Substitutions in a minibinder against an N-acetyltransferase domain-containing protein

The target is an N-acetyltransferase domain-containing protein.

Target sequence: MISERVTGALVIRTALPAEAETIADLHVRARSTYYPDGLPQADFDWAEAWRGAIERPDGHVLCAVAQGRIAGIASFRTPQGAPADTVKLFQFHVDPGHWRAGVGTALHAACVEEWRADGKRTAVLDVHTDNRRAQGFYARQGWIPDPENPPAEGDHHLFLCFSVPGQ

Starting binder sequence: MPRLSPRTRERLDRLLRSLRELFREGRMTPRQVEDELSFFFDFFAGNNPESREEMEETIEAFLADLERQR

Modelled complex:
Amino acid sequence: MISERVTGALVIRTALPAEAETIADLHVRARSTYYPDGLPQADFDWAEAWRGAIERPDGHVLCAVAQGRIAGIASFRTPQGAPADTVKLFQFHVDPGHWRAGVGTALHAACVEEWRADGKRTAVLDVHTDNRRAQGFYARQGWIPDPENPPAEGDHHLFLCFSVPGQ
Amino acid sequence: MPRLSPRTRERLDRLLRSLRELFREGRMTPRQVEDELSFFFDFFAGNNPESREEMEETIEAFLADLERQR
């Protein structure tokens, strides 16, 4: 079980299955920020998707809580077929209402500490080419283009990697 | 033959129907449809190779069908 982290008025902890609807709402709000015309509503139960992610035995979902409200979420695990010391950051979202409050930086630091503690050496992610805010954030945290998945014409996702600091 | 669980299959089928409708209405581009399916795969593809392969084949067939409708 991940230890509770406190940074000022911000707490980083493992998400609970009962929080799946709140987390799904945050997920949709964050994603909507990088579609120019908003995110069309498909007939799909994102709360059920997030409950599944929270309950996966091979995964971790962290949330950042500010003033009693979930302000950020992160989901990571080792992908099927990847080396055991590689982790993929599958989801990383900060509530648009909490931008510029340090939530993203605190949540990312908590992810990195979990990766260090779990012996991970490399983290990977993919980010939508239209999501300039996230791309800038990841660059500032030290993510670089993944040499194993270099940019190609026609791609709408950019693949990044991060060297997890050693013990 | 690889098999998705009935629950995962129902979730996928429901999403595919919704995406096809949005695409036909001009509310999603093919790229946006692919992104939604990539999120679905990330959330629901388990570690069972047979079920992962079935999901990939289903998604590929769906995208090919959308291309024929362009």

All structures and binding effects here are computed rather than measured, and may be mistaken.

Trial 1. What does Arg7Lys + Asp35Glu + Phe40Asn + Phe43Ile do to binding, relative to the starting design?

Result: Predicted binding is greatly reduced, so the starting design remains the parent, the best design so far. The variant cannot be placed reliably. In the parent, binder Phe43 nestles among target His27, Trp46, Ala49, Trp50, Ala53 and Gln91, while binder Phe40 meets target Phe44. Removing these rings plausibly weakens the hydrophobic core, though the other substitutions may contribute.

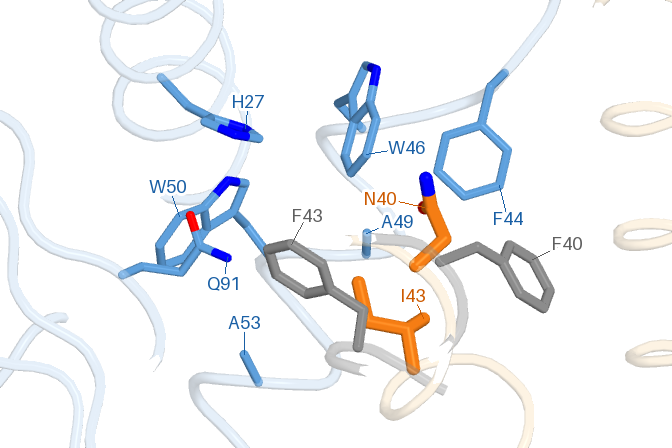
Phe43Ile and Phe40Asn laid onto the parent's pose, with old side chains gray, new ones orange, and target residues including Phe44, Trp46 and Trp50 blue. These views use one predicted model apiece and draw its polar contacts as dashes; the discussion ignores those that don't recur across predictions.

Trial 2. Does Phe39Ile + Asn47Asp bind more tightly or more loosely than the parent?

Result: More tightly, by prediction, and it becomes the parent. Binder Ile39 keeps the ring's contacts with target Arg31 and Trp46, although binder positions 39 and 43 both lose target Gln91. Binder Asp47 trades a hydrogen bond to target Asp58 for a salt bridge to target Arg56. That attraction may outweigh repulsion from the nearby aspartate, but neither substitution is tested alone.

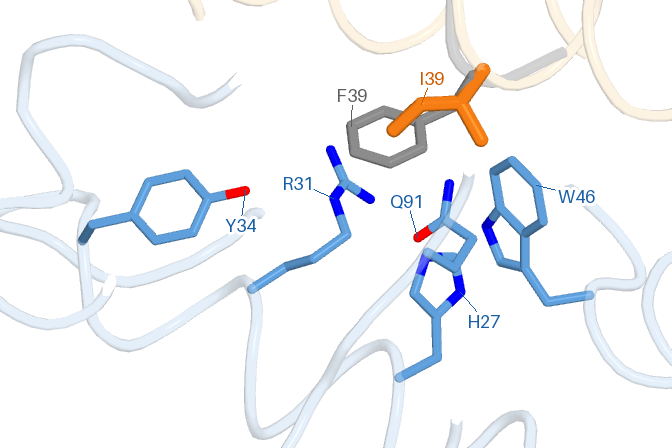
Phe39Ile beside target Arg31, Trp46 and Gln91.

Trial 3. True or false: compared with the parent, Gln32Met + Ile39Val changes binding very little.

Result: True, as modelled, and the parent stays. Binder Met32 keeps target Tyr35 and adds Leu39 and Pro40, while binder Val39 still reaches target Arg31 and Trp46. Polar contacts are gained and lost elsewhere, so the effects may cancel.

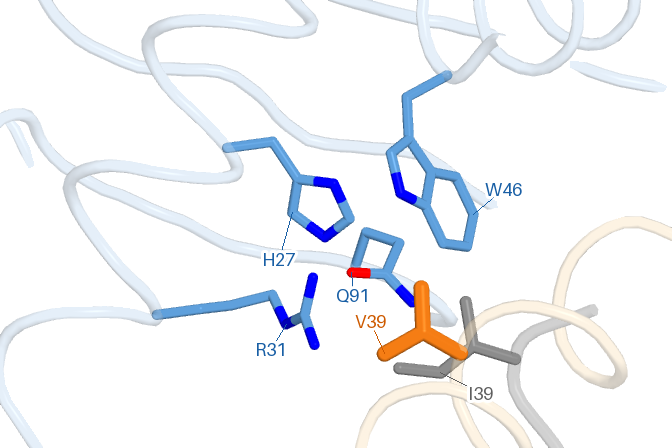
Ile39Val near target His27, Arg31 and Trp46.

Trial 4. Summarise the binding consequence of Leu19Ser + Ile39Thr + Asp42Glu + Phe43Met.

Result: Much weaker predicted binding. The binder shifts, its Ser18 leaves target Ala42 and Asp43, and its Met43 lacks the ring's contact with target Ala53. New polar links, including binder Thr39 to target Arg31 and binder Glu42 to target Lys88, apparently cannot make up for the disturbed fit.

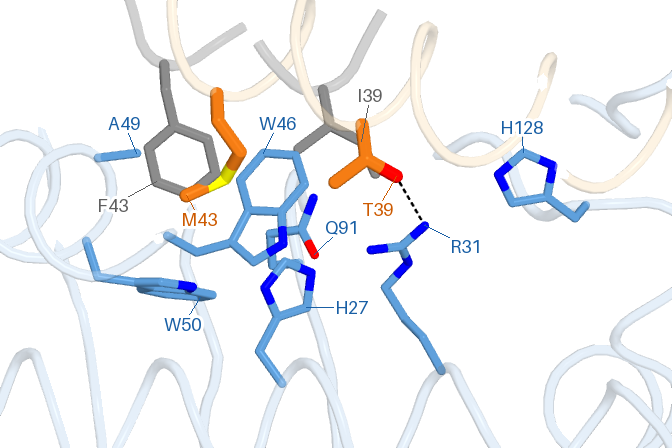
Phe43Met and Ile39Thr among target Arg31, Trp46, Ala49 and Trp50.

Trial 5. Is binding tighter or looser with Arg7Lys + Arg14Phe + Ser18Asp + Glu36Lys?

Result: Far looser in the prediction, with no dependable bound structure. In the parent, binder Glu36 pairs with target Arg31, and binder Arg14 and Ser18 engage target Asp43. The variant would put lysine near that arginine and aspartate near that aspartate, probably turning attraction into repulsion.

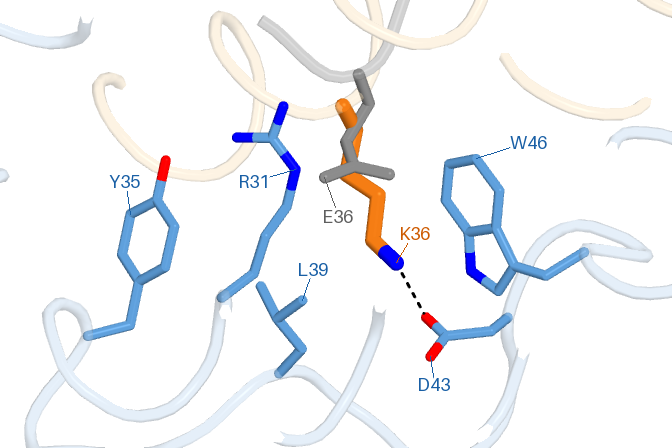
Glu36Lys with target Arg31, Tyr35 and Leu39.

Trial 6. True or false: Leu15Ala + Ile39Val + Asp42Asn + Arg52Met leaves binding much as it is.

Result: False; predicted binding deteriorates. Binder Ala15 and Asn42 retain their predecessors' partners, but binder Val39 loses target Arg31 and binder Met52 loses target Gln80. Smaller side chains at binder positions 15 and 39 may fill the interface less well, despite some added contacts elsewhere.

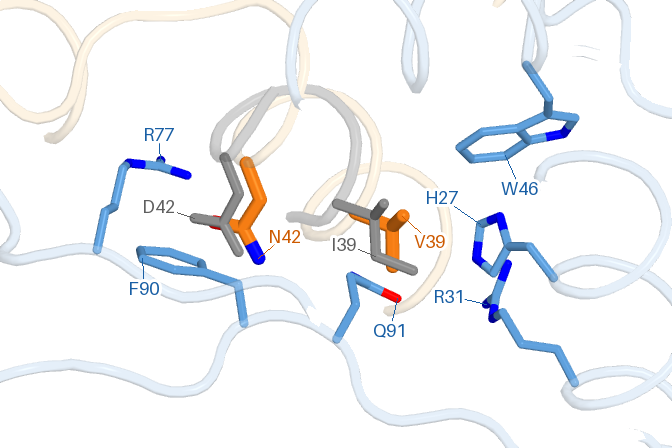
Ile39Val and Asp42Asn near target Arg31, Trp46, Arg77 and Phe90.

Trial 7. What is the effect of Asp42Pro + Phe43Met on binding?

Result: A large predicted loss, with the binder's placement uncertain. The parent's Asp42 hydrogen-bonds through its backbone to target Arg77 and rests against target Phe90. Proline could distort this helix, while methionine removes the binder ring lying beside target Trp46 and Trp50.

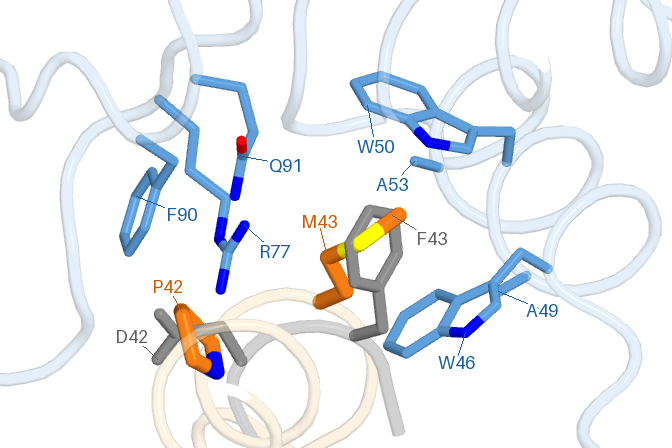
Phe43Met and Asp42Pro with target Trp46, Trp50, Arg77 and Phe90.

Trial 8. Does Arg31Asp + Glu36Gly + Phe44Val + Asp47Asn hold the target more tightly or more loosely?

Result: Much more loosely, as computed, and no trustworthy complex emerges. The substitutions remove the binder acids that pair with target Arg31 and Arg56, the arginine that meets target His156, and a ring against target Phe44 and Ala49. Any of these losses could matter.

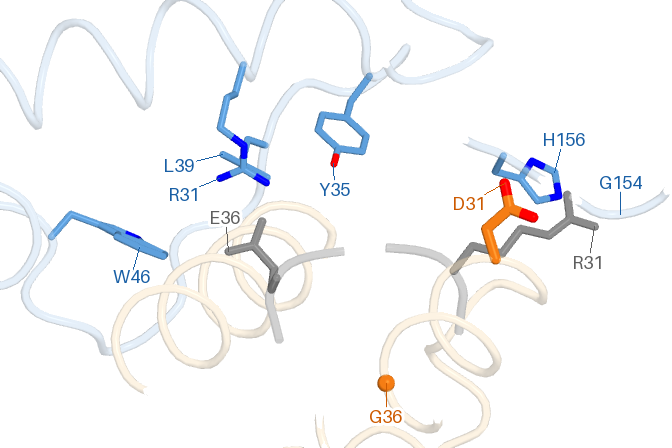
Arg31Asp and Glu36Gly laid onto the parent's pose, near target Arg31, Tyr35 and His156.

Trial 9. True or false: Arg7Leu + Leu15Ile + Phe44Leu makes little difference to binding.

Result: False; modelled binding falls sharply. Binder Leu7 cannot keep arginine's salt bridge to target Glu48. Binder Ile15 and Leu44 still touch target Phe44, but position 44 no longer reaches target Ala49. Lost charge pairing and a poorer hydrophobic fit are both plausible causes.

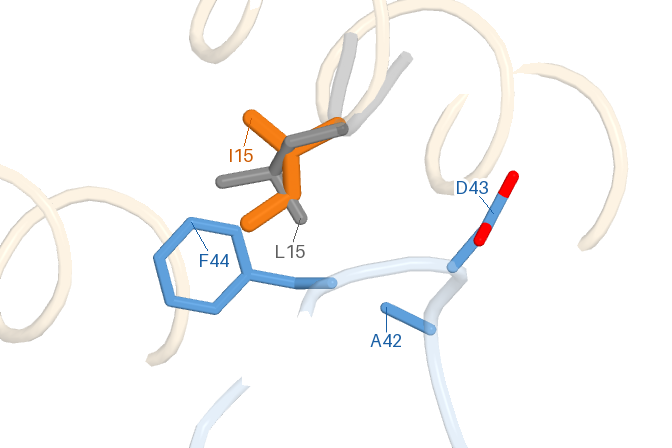
Leu15Ile beside target Ala42, Asp43 and Phe44.

Trial 10. Summarise how Arg7Lys + Leu15Tyr + Arg52Tyr affects binding.

Result: Greatly reduced predicted binding. The parent's Arg7, Leu15 and Arg52 contact target Glu48, Phe44 and Gln80, respectively. Burying a tyrosine hydroxyl at binder position 15 might be costly, but the variant's geometry is too uncertain to establish a cause.

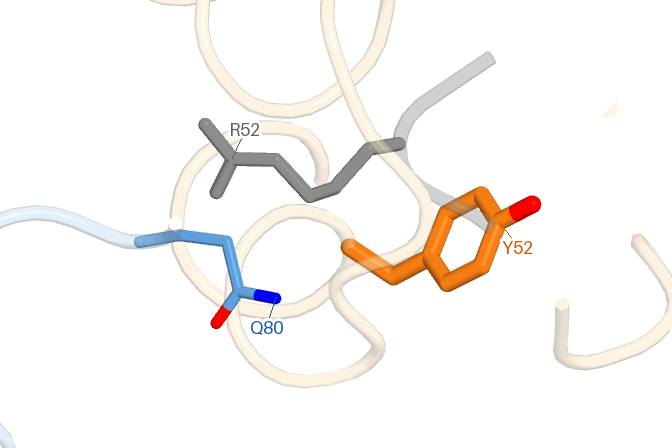
Arg52Tyr laid onto the parent's pose, beside target Gln80.

Trial 11. Would you expect tighter or looser binding from Arg11Lys + Leu15Phe + Met28Phe + Glu34Arg?

Result: Tighter binding is predicted, and all four substitutions enter the parent. Binder Phe15 extends beyond target Phe44 to Ala42 and Trp46, and binder Phe28 extends beyond target Pro40 to Tyr35 and Leu39. Binder Arg34 gains a hydrogen bond to target His156, while binder Lys11 preserves the salt bridge to target Glu48. The rings probably cover more nonpolar surface, although the credit cannot be divided.

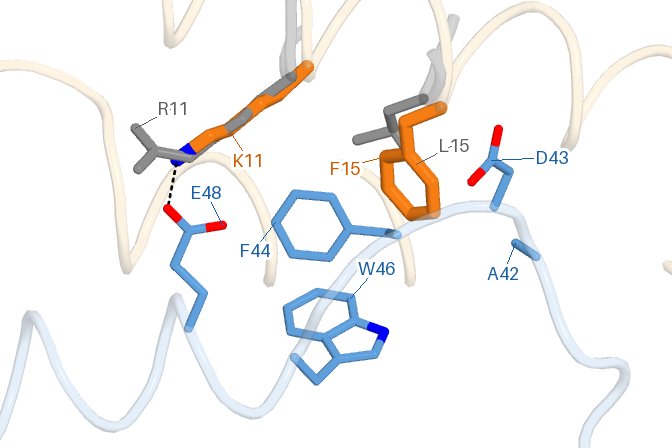
Leu15Phe and Arg11Lys with target Ala42, Phe44, Trp46 and Glu48.

Trial 12. True or false: Arg14Tyr + Phe15Val + Phe28Tyr + Arg31Asn binds about as well as the parent.

Result: False; computed binding is far weaker. Binder Val15 gives up target Ala42 and Trp46, and binder Tyr28 gives up target Tyr35. In this parent, binder Arg31 hydrogen-bonds to target His128 and pairs with target Asp130, whereas the short, neutral asparagine meets target His156 instead. Both packing and charge pairing appear to suffer.

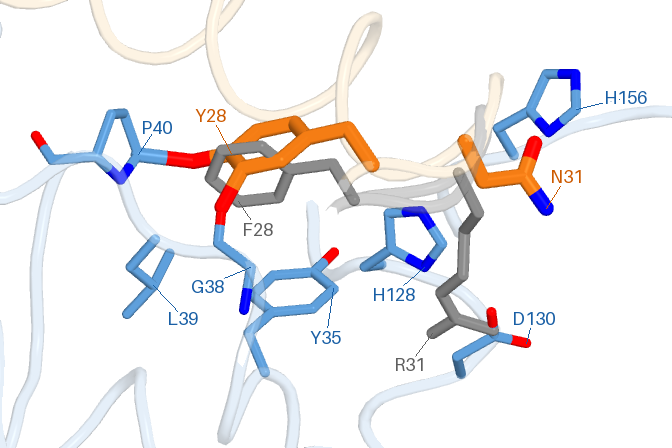
Arg31Asn and Phe28Tyr near target Tyr35, Pro40, Asp130 and His156.

Trial 13. What is the binding consequence of Thr8Val + Gln32Met + Gln69Glu?

Result: Enhanced predicted binding, making this the parent. Binder Met32 adds target Leu39 to glutamine's contact with target Tyr35, and binder Asp35 gains a hydrogen bond to that tyrosine. Methionine seems suited to this nonpolar patch, yet it brings no net gain alongside Ile39Val in trial 3. Binder positions 8 and 69 have no lasting target contact before or after, but could contribute indirectly.

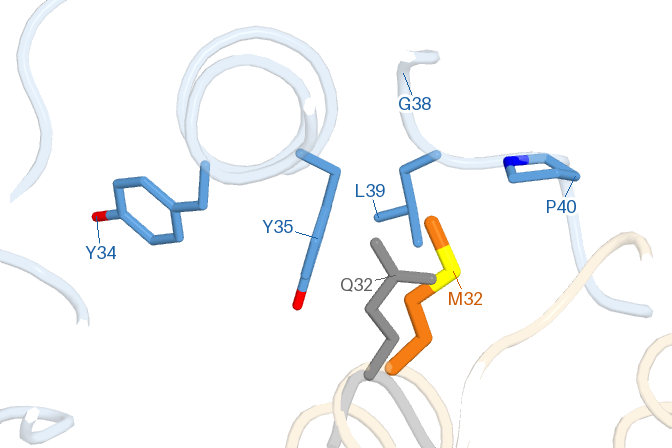
Gln32Met beside target Tyr35, Leu39 and Pro40.

Trial 14. Does Ser18Tyr + Phe40Val tighten or loosen binding?

Result: It loosens predicted binding considerably. Binder Ser18 hydrogen-bonds to the backbone of target Asp43, whereas the longer tyrosine bonds to that of target Pro40. Binder Val40 keeps target Phe44 and adds Trp46, so lost partners do not explain a penalty there. Its smaller volume, or the rearranged hydrogen bonding, may be responsible.

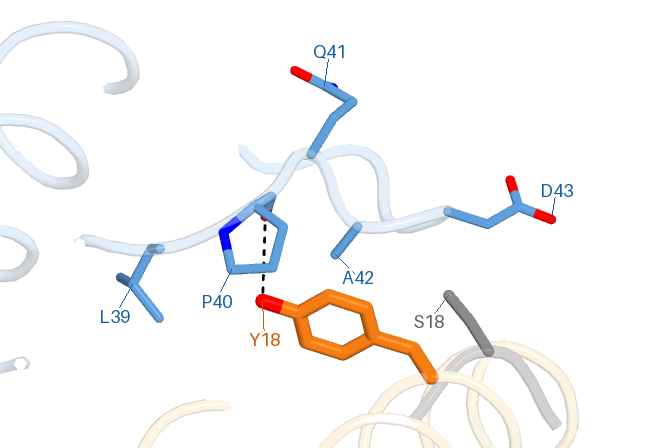
Ser18Tyr alongside target Pro40, Ala42 and Asp43.

Trial 15. True or false: Arg20Ala + Arg31Gln + Ile39Val hardly alters binding.

Result: False; expected binding drops steeply, and the binder has no reliable position. Binder Arg20 makes no persistent target contact, and Val39 is tolerated in trial 3. Suspicion therefore falls on losing binder Arg31, whose salt bridge to target Asp130 neutral glutamine cannot reproduce.

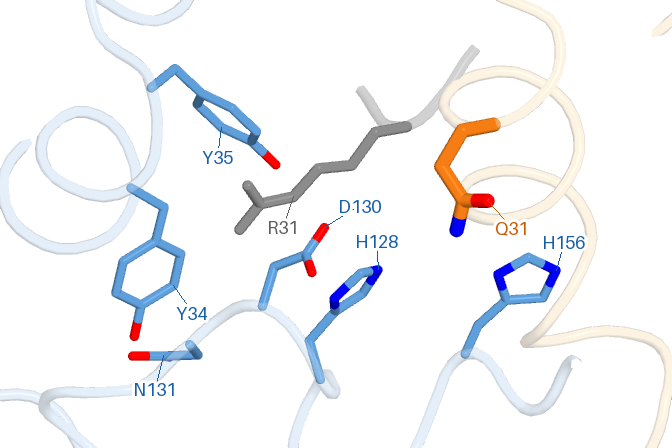
Arg31Gln laid onto the parent's pose, near target Tyr35, His128 and Asp130.

Trial 16. Summarise the effect on binding of Glu36Pro + Phe43Tyr + Phe44Met + Arg52Thr.

Result: Severely reduced predicted binding, without a credible bound arrangement. Proline removes the salt bridge to target Arg31 and may bend the binder helix. Tyrosine and methionine alter the binder rings facing target Phe44, Trp46, Ala49 and Trp50. Any relief from removing binder Arg52 near the positive target Lys88 seems overwhelmed.

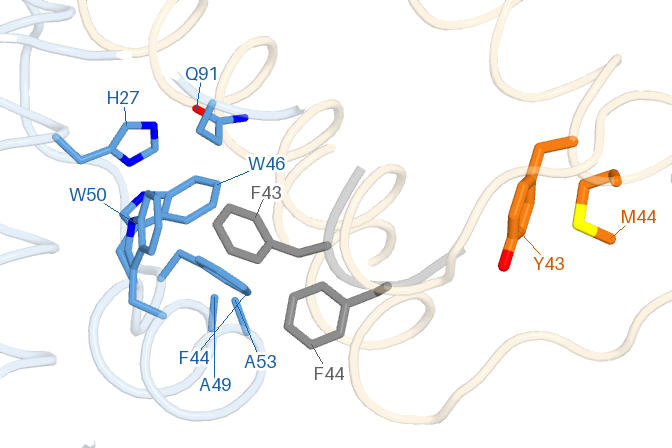
Phe43Tyr and Phe44Met laid onto the parent's pose, among target Phe44, Trp46, Ala49 and Trp50.

Trial 17. Is Phe28His + Glu36Leu + Ile39Phe + Asp47Asn a tighter or looser binder than the parent?

Result: Far looser, as modelled. Binder positions 28, 36 and 47 now only graze the target, giving up close packing with target Leu39 and Pro40 and this parent's salt bridges to target Arg31 and Arg77. Binder Phe39 regains target Gln91 but loses target Arg31. The weakened contacts around the core probably explain the decline.

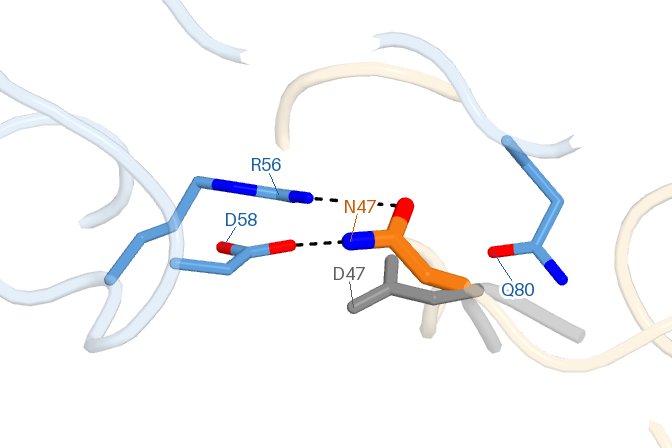
Asp47Asn near target Arg56, Asp58 and Gln80, with the parent laid onto the variant's pose.

Trial 18. True or false: Leu19Phe + Met32Lys + Glu36Ile changes binding very little.

Result: False; predicted binding deteriorates greatly, leaving the complex poorly defined. Binder Ile36 cannot form glutamate's salt bridge to target Arg31, and binder Lys32 would bring a charge to target Tyr35 and Leu39. Both look unfavorable. The role of binder position 19, where leucine only brushes target Ala42, is unclear.

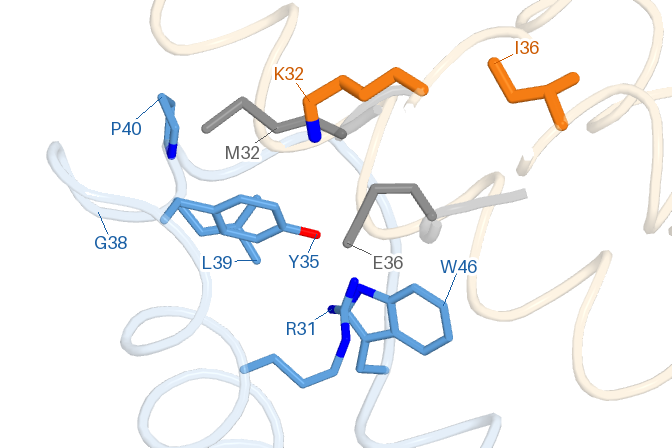
Met32Lys and Glu36Ile laid onto the parent's pose, near target Arg31, Tyr35 and Leu39.

The best design is that of trial 13, which has a confidently modelled interface and is predicted to bind far better than the start. It carries Thr8Val + Arg11Lys + Leu15Phe + Met28Phe + Gln32Met + Glu34Arg + Phe39Ile + Asn47Asp + Gln69Glu.

Final binder sequence: MPRLSPRVREKLDRFLRSLRELFREGRFTPRMVRDELSIFFDFFAGDNPESREEMEETIEAFLADLERER

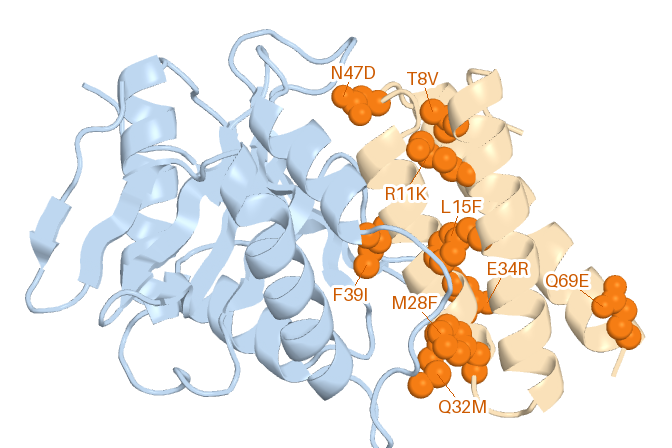
The whole final complex, with the target pale blue, the binder pale orange, and side chains that differ from the start as orange spheres.

The predictions favor a well-filled hydrophobic core over target Phe44, Trp46, Ala49 and Trp50, supplied by phenylalanines at binder positions 15, 40, 43 and 44 and isoleucine at 39. Binder Phe28 and Met32 cover the neighboring patch of target Tyr35, Leu39 and Pro40, while the small binder Ser18 bonds to the backbone of target Asp43.

Around that core, they favor complementary charges: binder Arg7 and Lys11 facing target Glu48, binder Arg31 facing target Asp130, binder Glu36 facing target Arg31, and binder Asp47 near target Arg56 or Arg77. Binder Arg34, Asp35 and Asp42 add hydrogen bonds to target His156, His128 and Arg77, respectively.

Because the substitutions come in groups, each preference is an inference. Taken together, the predictions argue against shrinking the binder's core rings or adding hydroxyls to them, removing the charges at its positions 31 and 36, enlarging its Ser18, and placing proline in its central helix.